The target is Enhancer of rudimentary homolog from the mojavensis species complex.

Target sequence: MPHIIVLLQSTHHWASRTYLEYESIDDCMDALCRIFEGFMRLKNLYVDNKNYLLELFNFLDTLEDISCVVMQGDSNMYTPHNKLWIKEQLFLRLDRLDCDGMGY

Starting minibinder sequence: QSEEERLLEAFLMLAYAFTPRARAARSAEGRRRVARRSYRRLRELVSPEQANRILEFFGLPPVQ

Predicted complex (target, then binder):
Amino acid sequence: MPHIIVLLQSTHHWASRTYLEYESIDDCMDALCRIFEGFMRLKNLYVDNKNYLLELFNFLDTLEDISCVVMQGDSNMYTPHNKLWIKEQLFLRLDRLDCDGMGY
Amino acid sequence: QSEEERLLEAFLMLAYAFTPRARAARSAEGRRRVARRSYRRLRELVSPEQANRILEFFGLPPVQ
């Protein structure tokens, strides 16, 4: 059972709805960063470290919708969370990596 | 729908398809099958070059 499921709609088209499953919140946040970086690379754009978090958040804001559901303890019950929560988790994840000196 | 929106939709379409099913396609033959199926769908939105760059990002072989 996945620990977290991200629900997103990239454009206003119904067919653009998708979901992504991850085994941990950290894996999920890392994957969202990789998705953002991959999309920027496809556009032949670079993201410097000074603006990384800002541009990541702007990327999330370009999506029509994004939210997630997170597993409650060891149950099969999930708690929903919105985009603000996701941004907070991304900030916390990136802050931890910077403090470790192994930032990505 | 703009070119950027098509590119974004195509990119995220494969992120959805590349979940537990993609993990199951660990053999070279299985990955080629997934790549060809995915390519067909991607080409509805993006150019051949863009489709193959997306496949590469997700660790799938390019389609000739």
């Amino acid at each position: 059972m996945p620990h977290i499921i991200v629900l997103l709609q990239s454009t206003h088209h119904w067919a653009s709805r998708t979901y992504l499953e991850y085994e941990s919140i950290d894996d999920c946040m890392d994957a969202l960063c990789r998705i953002f970086e991959g999309f920027m690379r496809l556009k032949n754009l670079y993201v410097d470290n000074k603006n990384y978090l800002l541009e990541l958040f702007n990327f999330l804001d370009t999506l029509e919708d994004i939210s997630c559901v997170v597993m409650q303890g060891d149950s099969n019950m999930y708690t929903p969370h919105n985009k603000l929560w996701i941004k907070e988790q991304l900030f916390l994840r990136l802050d931890r990596l910077d403090c470790d000196g192994m930032g990505y | 729908q703009s070119e950027e929106e098509r590119l974004l939709e195509a990119f995220l379409m494969l992120a959805y398809a590349f979940t537990p099913r993609a993990r199951a396609a660990r053999s070279a033959e299985g990955r080629r099958r997934v790549a060809r199926r995915s390519y067909r769908r991607l080409r509805e939105l993006v150019s051949p070059e863009q489709a193959n760059r997306i496949l590469e990002f997700f660790g799938l072989p390019p389609v000739q």

All structures and outcomes described here are computational predictions, and no binding has been measured.

The first candidate makes three substitutions in the binder: A15I and Y16F in helix 1, and F57W in helix 3. The original residues respectively graze target Leu20, rest on target Tyr19 and lie against target Gly38. This variant is predicted to perform far worse than the starting design. No reliable pose emerges, and although added bulk at 15 or 57 may crowd the interface, the effects cannot be separated.

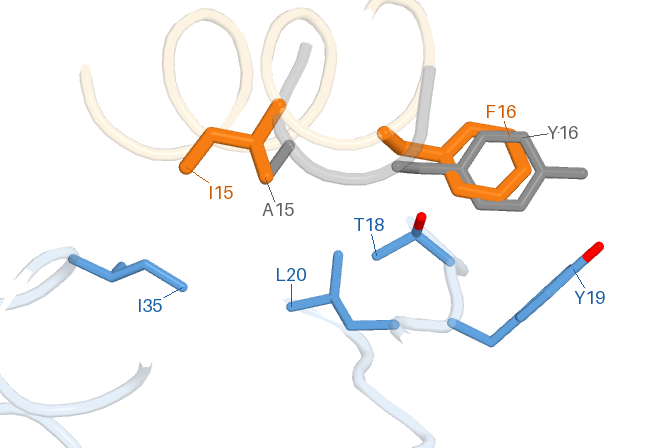
Y16F and A15I near target Tyr19, Leu20 and Ile35, with old side chains gray, new ones orange and target residues blue. Only one of the repeated predictions is pictured each time, with dashes for its possible hydrogen bonds; a bond that most other predictions lack is treated as absent in the text.

The next candidate combines L12N, A15S and R53E. Binder Leu12 and Ala15 touch the target lightly, while Arg53, in helix 3, packs against target Leu42 and hydrogen-bonds to target Asn44 and the backbone of Arg41 and Leu42. In brief, the prediction is much worse. The complex is unresolved, plausibly because glutamate cannot donate those hydrogen bonds and the other substitutions put polar groups near hydrophobic surface.

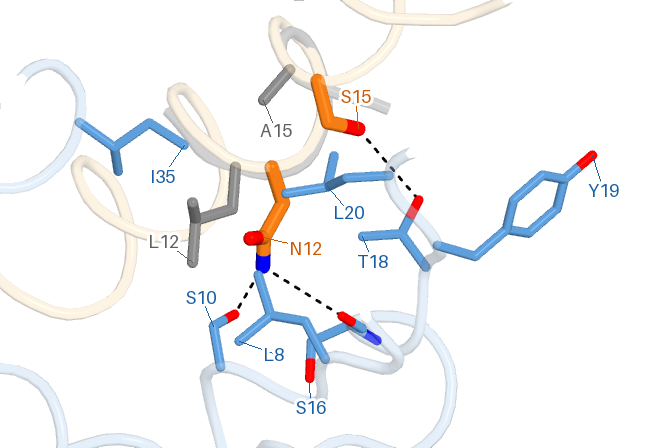
L12N and A15S near target Leu8, Ser10, Leu20 and Ile35.

Q1S alters the binder's N-terminal residue, which rests on target His13, while L12S and A15V revisit the two lightly engaged helix 1 positions. The predicted consequence is greatly weakened binding. Again no dependable pose forms. Serine at 12 may leave target Leu8, Ile35 and Leu63 without a nonpolar neighbor.

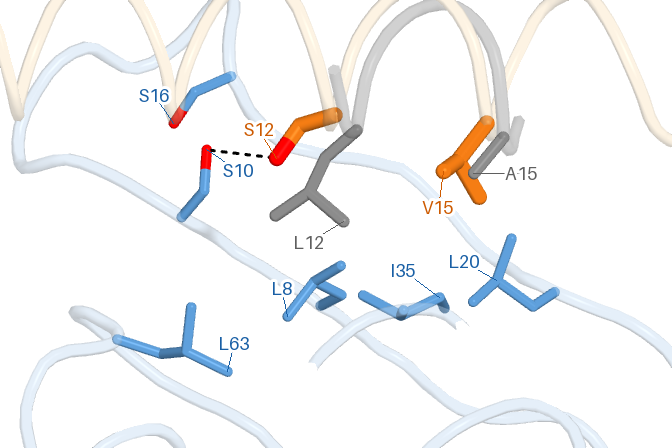
L12S and A15V near target Leu8, Leu20, Ile35 and Leu63.

E5D shortens a glutamate lying against target Thr11, and F11L replaces a ring that spans target Ile35, Gly38, Phe39 and Leu42. Against the target, this variant is predicted to do worse than the starting design. Its placement is uncertain, but leucine probably covers this hydrophobic helix face less fully than phenylalanine.

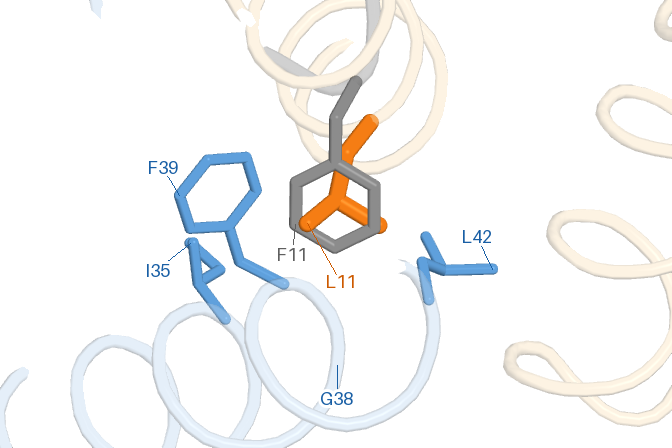
F11L beside target Ile35, Gly38, Phe39 and Leu42.

Y16K and F57I remove the aromatic side chains resting on target Tyr19 and Gly38, respectively. The modelled result, put simply, is far better, and this becomes the best design so far. Binder Lys16 lies along target Tyr19 and Leu20, while Ile57 reaches target Gly38, Arg41 and Leu42. Binder Glu4 and Leu7 lose some packing. Isoleucine may fit the shallow surface around the glycine more closely than a ring does, although either substitution could account for the gain.

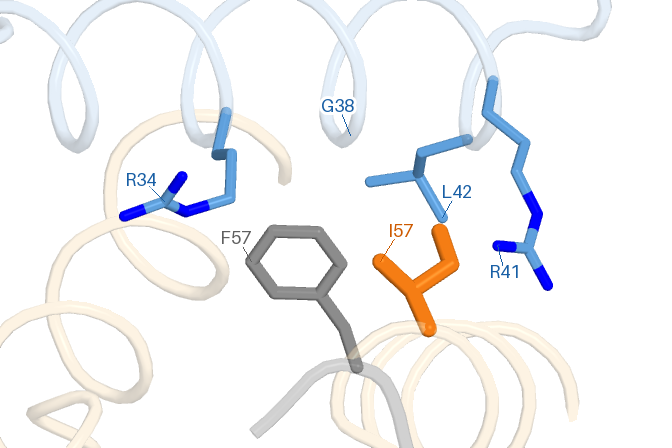
F57I beside target Gly38, Arg41 and Leu42.

K16Y and I57S alter both newly installed residues, and R53E removes the arginine bonded to target Asn44 and the Leu42 backbone. Binding is expected to weaken sharply as a result. No pose is assigned with confidence. Since the starting design accommodates tyrosine at 16, the likelier cause is the loss of both helix 3 side chains that pack against target Leu42.

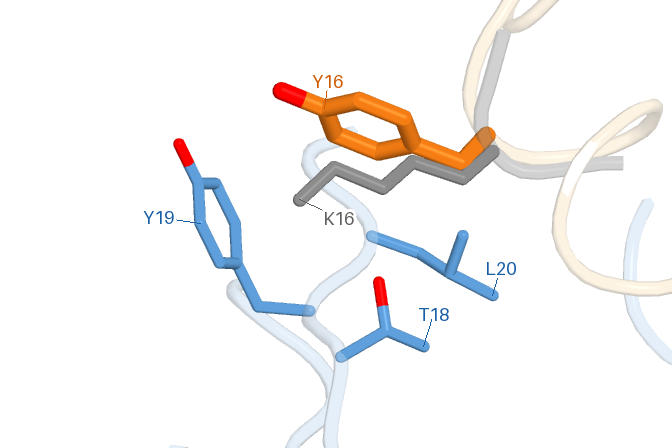
K16Y beside target Thr18, Tyr19 and Leu20.

L12E, A15L and K16R all fall in helix 1, where Leu12 brushes target Leu8 and its surroundings, Ala15 now packs against target Ile35, and Lys16 lies on target Tyr19 and Leu20. The variant is predicted to fall far below the best design so far. It has no settled pose. A charge at 12 may be costly to bury, and leucine may be too large for position 15.

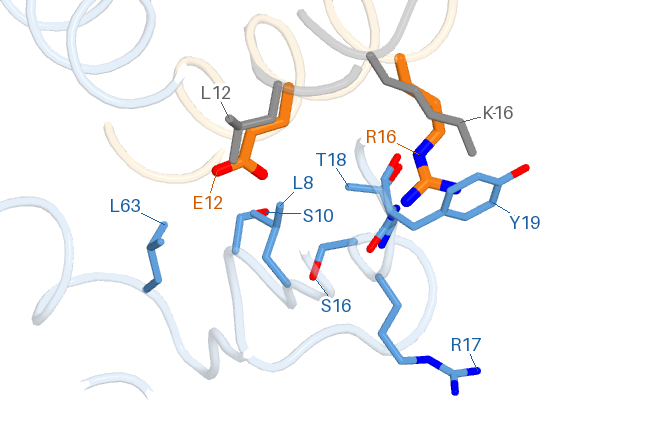
L12E and K16R, superimposed on the earlier design's pose, near target Leu8, Ser10, Thr18 and Tyr19.

The next candidate carries L7A, L8V, E9Q and I57V. Binder Leu7 skims target Phe39 and Leu42, Leu8 packs against target Ser10, Phe39 and Phe59, Glu9 meets target Ser16, and Ile57 covers the patch around target Gly38. The computed verdict is far worse. No credible complex results, perhaps because shortening three hydrophobic side chains together removes too much packing.

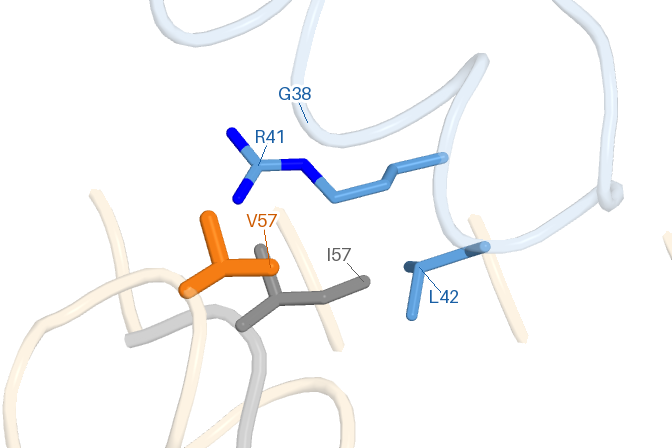
I57V beside target Gly38, Arg41 and Leu42.

F11I, R53E and I57R replace three binder residues that all contact target Leu42. The expected effect is a large loss of binding strength. Binder Ile11 keeps the ring's partners, and Glu53 forms a salt bridge with target Arg41. Binder Arg57 pairs with target Glu37 but approaches the like charge of target Arg34. The new ion pairs seem a poor exchange for helix 3's hydrogen bonds and its packing against target Leu42.

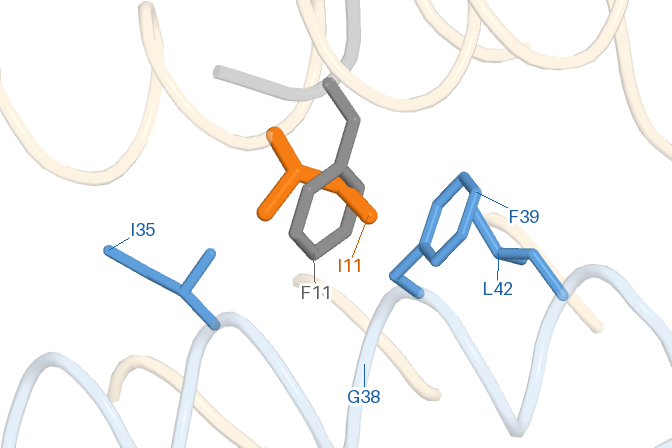
F11I beside target Ile35, Gly38, Phe39 and Leu42.

Q1E, E5P, F11V and K16R change the residues that meet, in turn, target His13, Thr11, the Ile35–Leu42 helix face, and Tyr19 with Leu20. Predicted performance is far poorer than that of the best design so far. Binder Glu1 disengages, Pro5 stays on target Thr11, and Arg16 hydrogen-bonds to target Thr18. Binder Val11 no longer reaches target Phe39 or Leu42, and helix 3 loosens its hold on the latter, suggesting that valine is too small here.

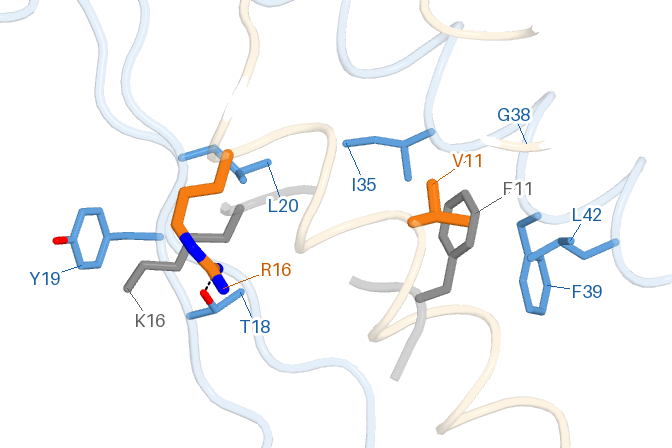
F11V and K16R near target Thr18, Leu20, Ile35 and Phe39.

E9Q neutralizes the residue against target Ser16, while L14A in helix 1 and A24I in the following loop alter residues with no persistent target contact. In a word, the prediction is better, and all three are carried forward. Binder Gln9 still packs against target Ser16 and the other two remain unengaged, so the contacts do not explain the improvement.

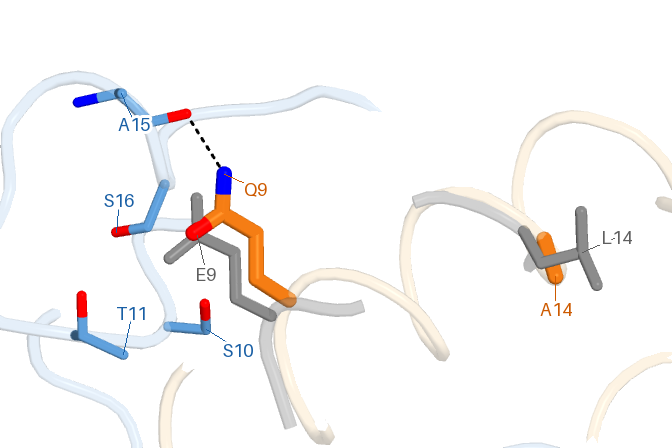
E9Q and L14A, with target Ser10, Thr11, Ala15 and Ser16.

Q9I and K16R replace residues lying on target Ser16 and on target Tyr19 and Leu20, while R31K changes a helix 2 residue outside the interface. The predicted consequence is essentially preserved binding, and the best design so far stands. Binder Ile9 additionally reaches target Thr11, and Arg16 adds a hydrogen bond to target Tyr19. Both positions appear to tolerate some variety, with extra contacts bringing no evident benefit.

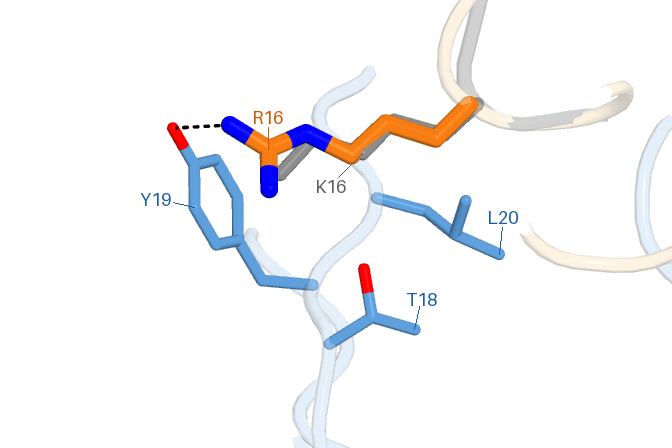
K16R beside target Thr18, Tyr19 and Leu20.

E5H, L7Y and L12K follow. Binder Glu5 rests on target Thr11, Leu7 on target Phe39 and Leu42, and Leu12 lightly on target Leu8, Ser10 and Ile35. This variant is predicted to bind much less well than the best design so far. Its pose is unreliable. Tyrosine may crowd position 7, and lysine, like the earlier polar replacements at 12, probably suits the largely nonpolar surroundings poorly.

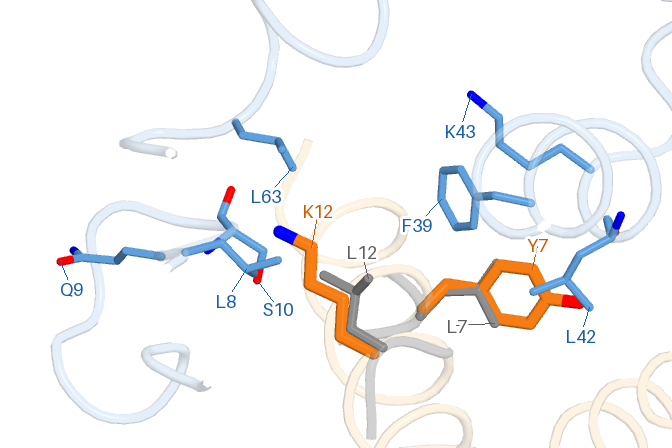
L7Y and L12K, superimposed on the earlier design's pose, near target Leu8, Ser10, Phe39 and Leu42.

E4K reverses a charge paired with target Lys43, L7P replaces the leucine on target Phe39 and Leu42, and R21L removes a loop arginine paired with target Glu21 and Glu23. In short, the computed outcome is much worse. Binder Lys4 and Leu21 make no lasting target contact, and Pro7 only grazes the leucine's former partners. The lost salt bridges and proline's tendency to distort a helix probably both contribute.

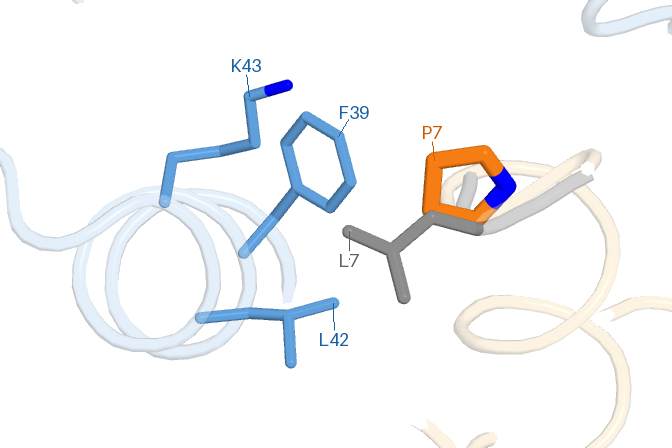
L7P beside target Phe39, Leu42 and Lys43.

K16S shortens the side chain on target Tyr19 and Leu20, accompanied by A17L in helix 1 and R31K and R37E in helix 2, all at positions lacking steady target contact. The modelled effect is strengthened binding, making this the best design so far. Binder Ser16 hydrogen-bonds to target Thr18 and the Tyr19 backbone. Binder Leu12 now packs against target Leu8 and Ser10, and binder Thr19 against target Leu20. A small residue may let helix 1 approach this strand more closely, though its contribution is not isolated.

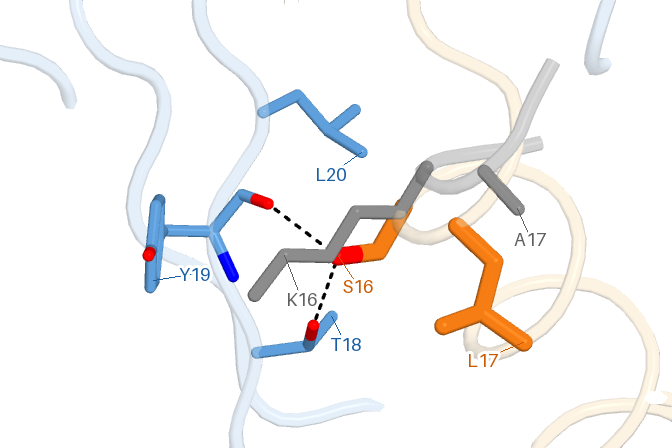
K16S and A17L, with target Thr18, Tyr19 and Leu20.

The next candidate joins E4Q and L8F with R53E and I57L. Binder Glu4 pairs with target Lys43, Leu8 nestles among target Ser10, Phe39, Phe59 and Leu63, and Arg53 and Ile57 hold the region around target Leu42. The variant is predicted to perform far below the best design so far. No convincing pose remains. Phenylalanine may overfill the site at 8, but every candidate containing R53E has fared similarly, so the lost arginine is also suspect.

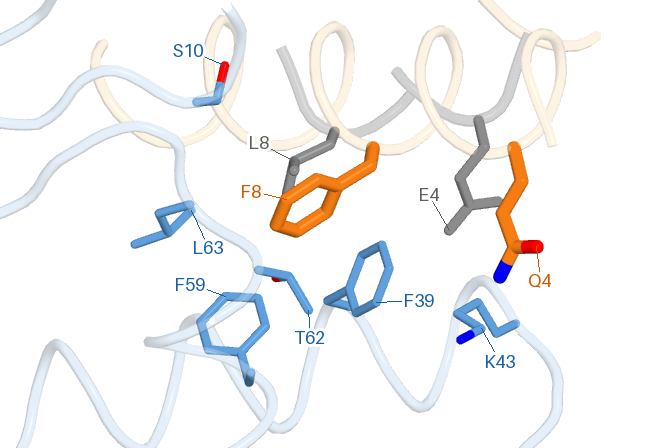
L8F and E4Q near target Phe39, Lys43, Phe59 and Leu63.

S16K removes the serine bonded to target Thr18 and Tyr19, while F18L at the end of helix 1 and A25P in the loop alter noncontacting residues. In a word, the prediction is neutral, and none is retained. Binder Lys16 returns to target Tyr19 and Leu20, and Gln9 gains a hydrogen bond to the target Ala15 backbone. Binder Leu12 loses its packing and binder Leu8 leaves target Leu63, so gains and losses may cancel.

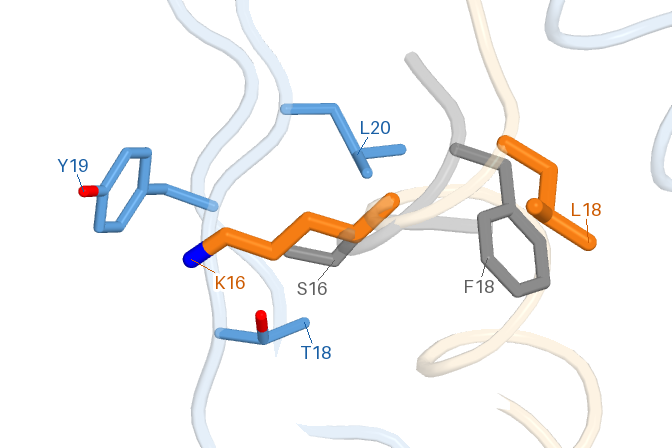
S16K and F18L, with target Thr18, Tyr19 and Leu20.

Q1N shortens the residue hydrogen-bonded to target His13, and L12V trims the leucine against target Leu8 and Ser10. Predicted binding is about unchanged, so the best design so far stays. Binder Asn1 disengages, suggesting that the terminal contact matters little. Binder Val12 keeps the leucine's partners, consistent with this position needing nonpolar character more than length.

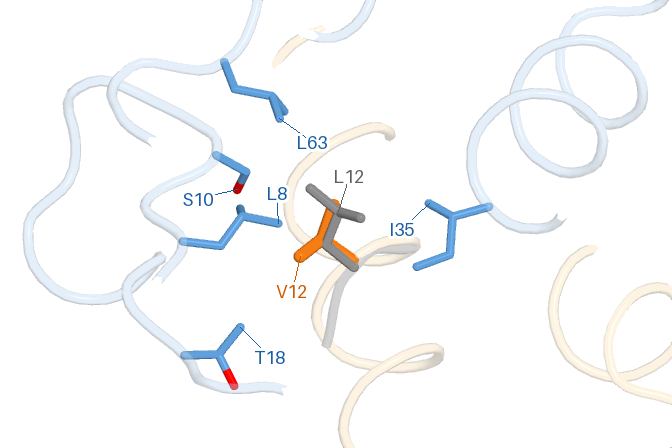
L12V beside target Leu8, Ser10 and Ile35.

F18L and A25P are then combined with A22G, also in the loop, and none of the three original residues contacts the target steadily. This variant is predicted to outperform the best design so far and replaces it. The new residues remain unengaged, but binder Thr19 now hydrogen-bonds to target Tyr22 and packs against target Ile35, and Gln9 bonds to the target Ala15 backbone. Binder Gln1, Leu8 and Ser16 give up some contacts. Glycine may let the loop settle differently, although the earlier candidate with F18L and A25P also carried S16K, so A22G cannot be credited alone.

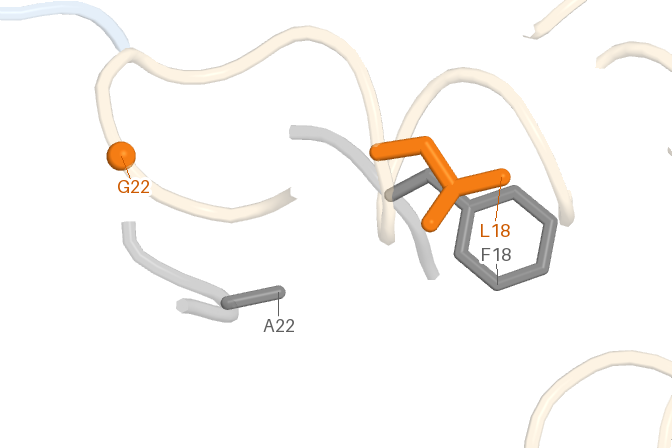
F18L and A22G, with no target residue close enough to be drawn.

This candidate is the best overall, predicted to be far better than the start and to form a confidently modelled interface. It carries E9Q, L14A, Y16S, A17L, F18L, A22G, A24I, A25P, R31K, R37E and F57I.

Final sequence: QSEEERLLQAFLMAASLLTPRGRIPRSAEGKRRVARESYRRLRELVSPEQANRILEIFGLPPVQ

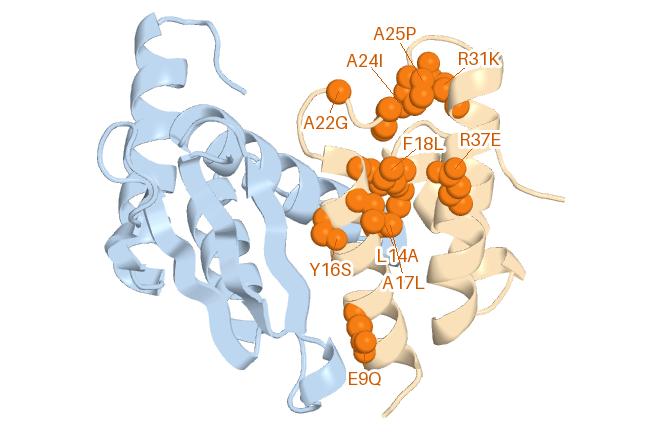
The final complex, with the target pale blue, the binder pale orange and side chains that differ from the start as orange spheres.

The predictions favor a binder that covers the target's Ile35, Gly38, Phe39 and Leu42 with well-fitted hydrophobic side chains. On the binder, this means an aromatic ring at 11, leucines at 7 and 8, a small alanine at 15, and isoleucines at 54 and 57. Position 12 appears to need an aliphatic residue, either leucine or valine, against target Leu8 and Ser10.

Around this core, the models favor binder Arg53 bonding to the target Leu42 backbone, Glu4 pairing with target Lys43, and Arg21 near the target's acidic residues, finally Asp27. Binder Gln9 and Thr19 add hydrogen bonds, while positions 1 and 16 seem more permissive. Because substitutions were always combined, individual preferences remain inferences, but the predictions argue against smaller side chains at 11, polar ones at 12 or 57, bulk at 15, proline at 7 and charge reversal at 4 or 53.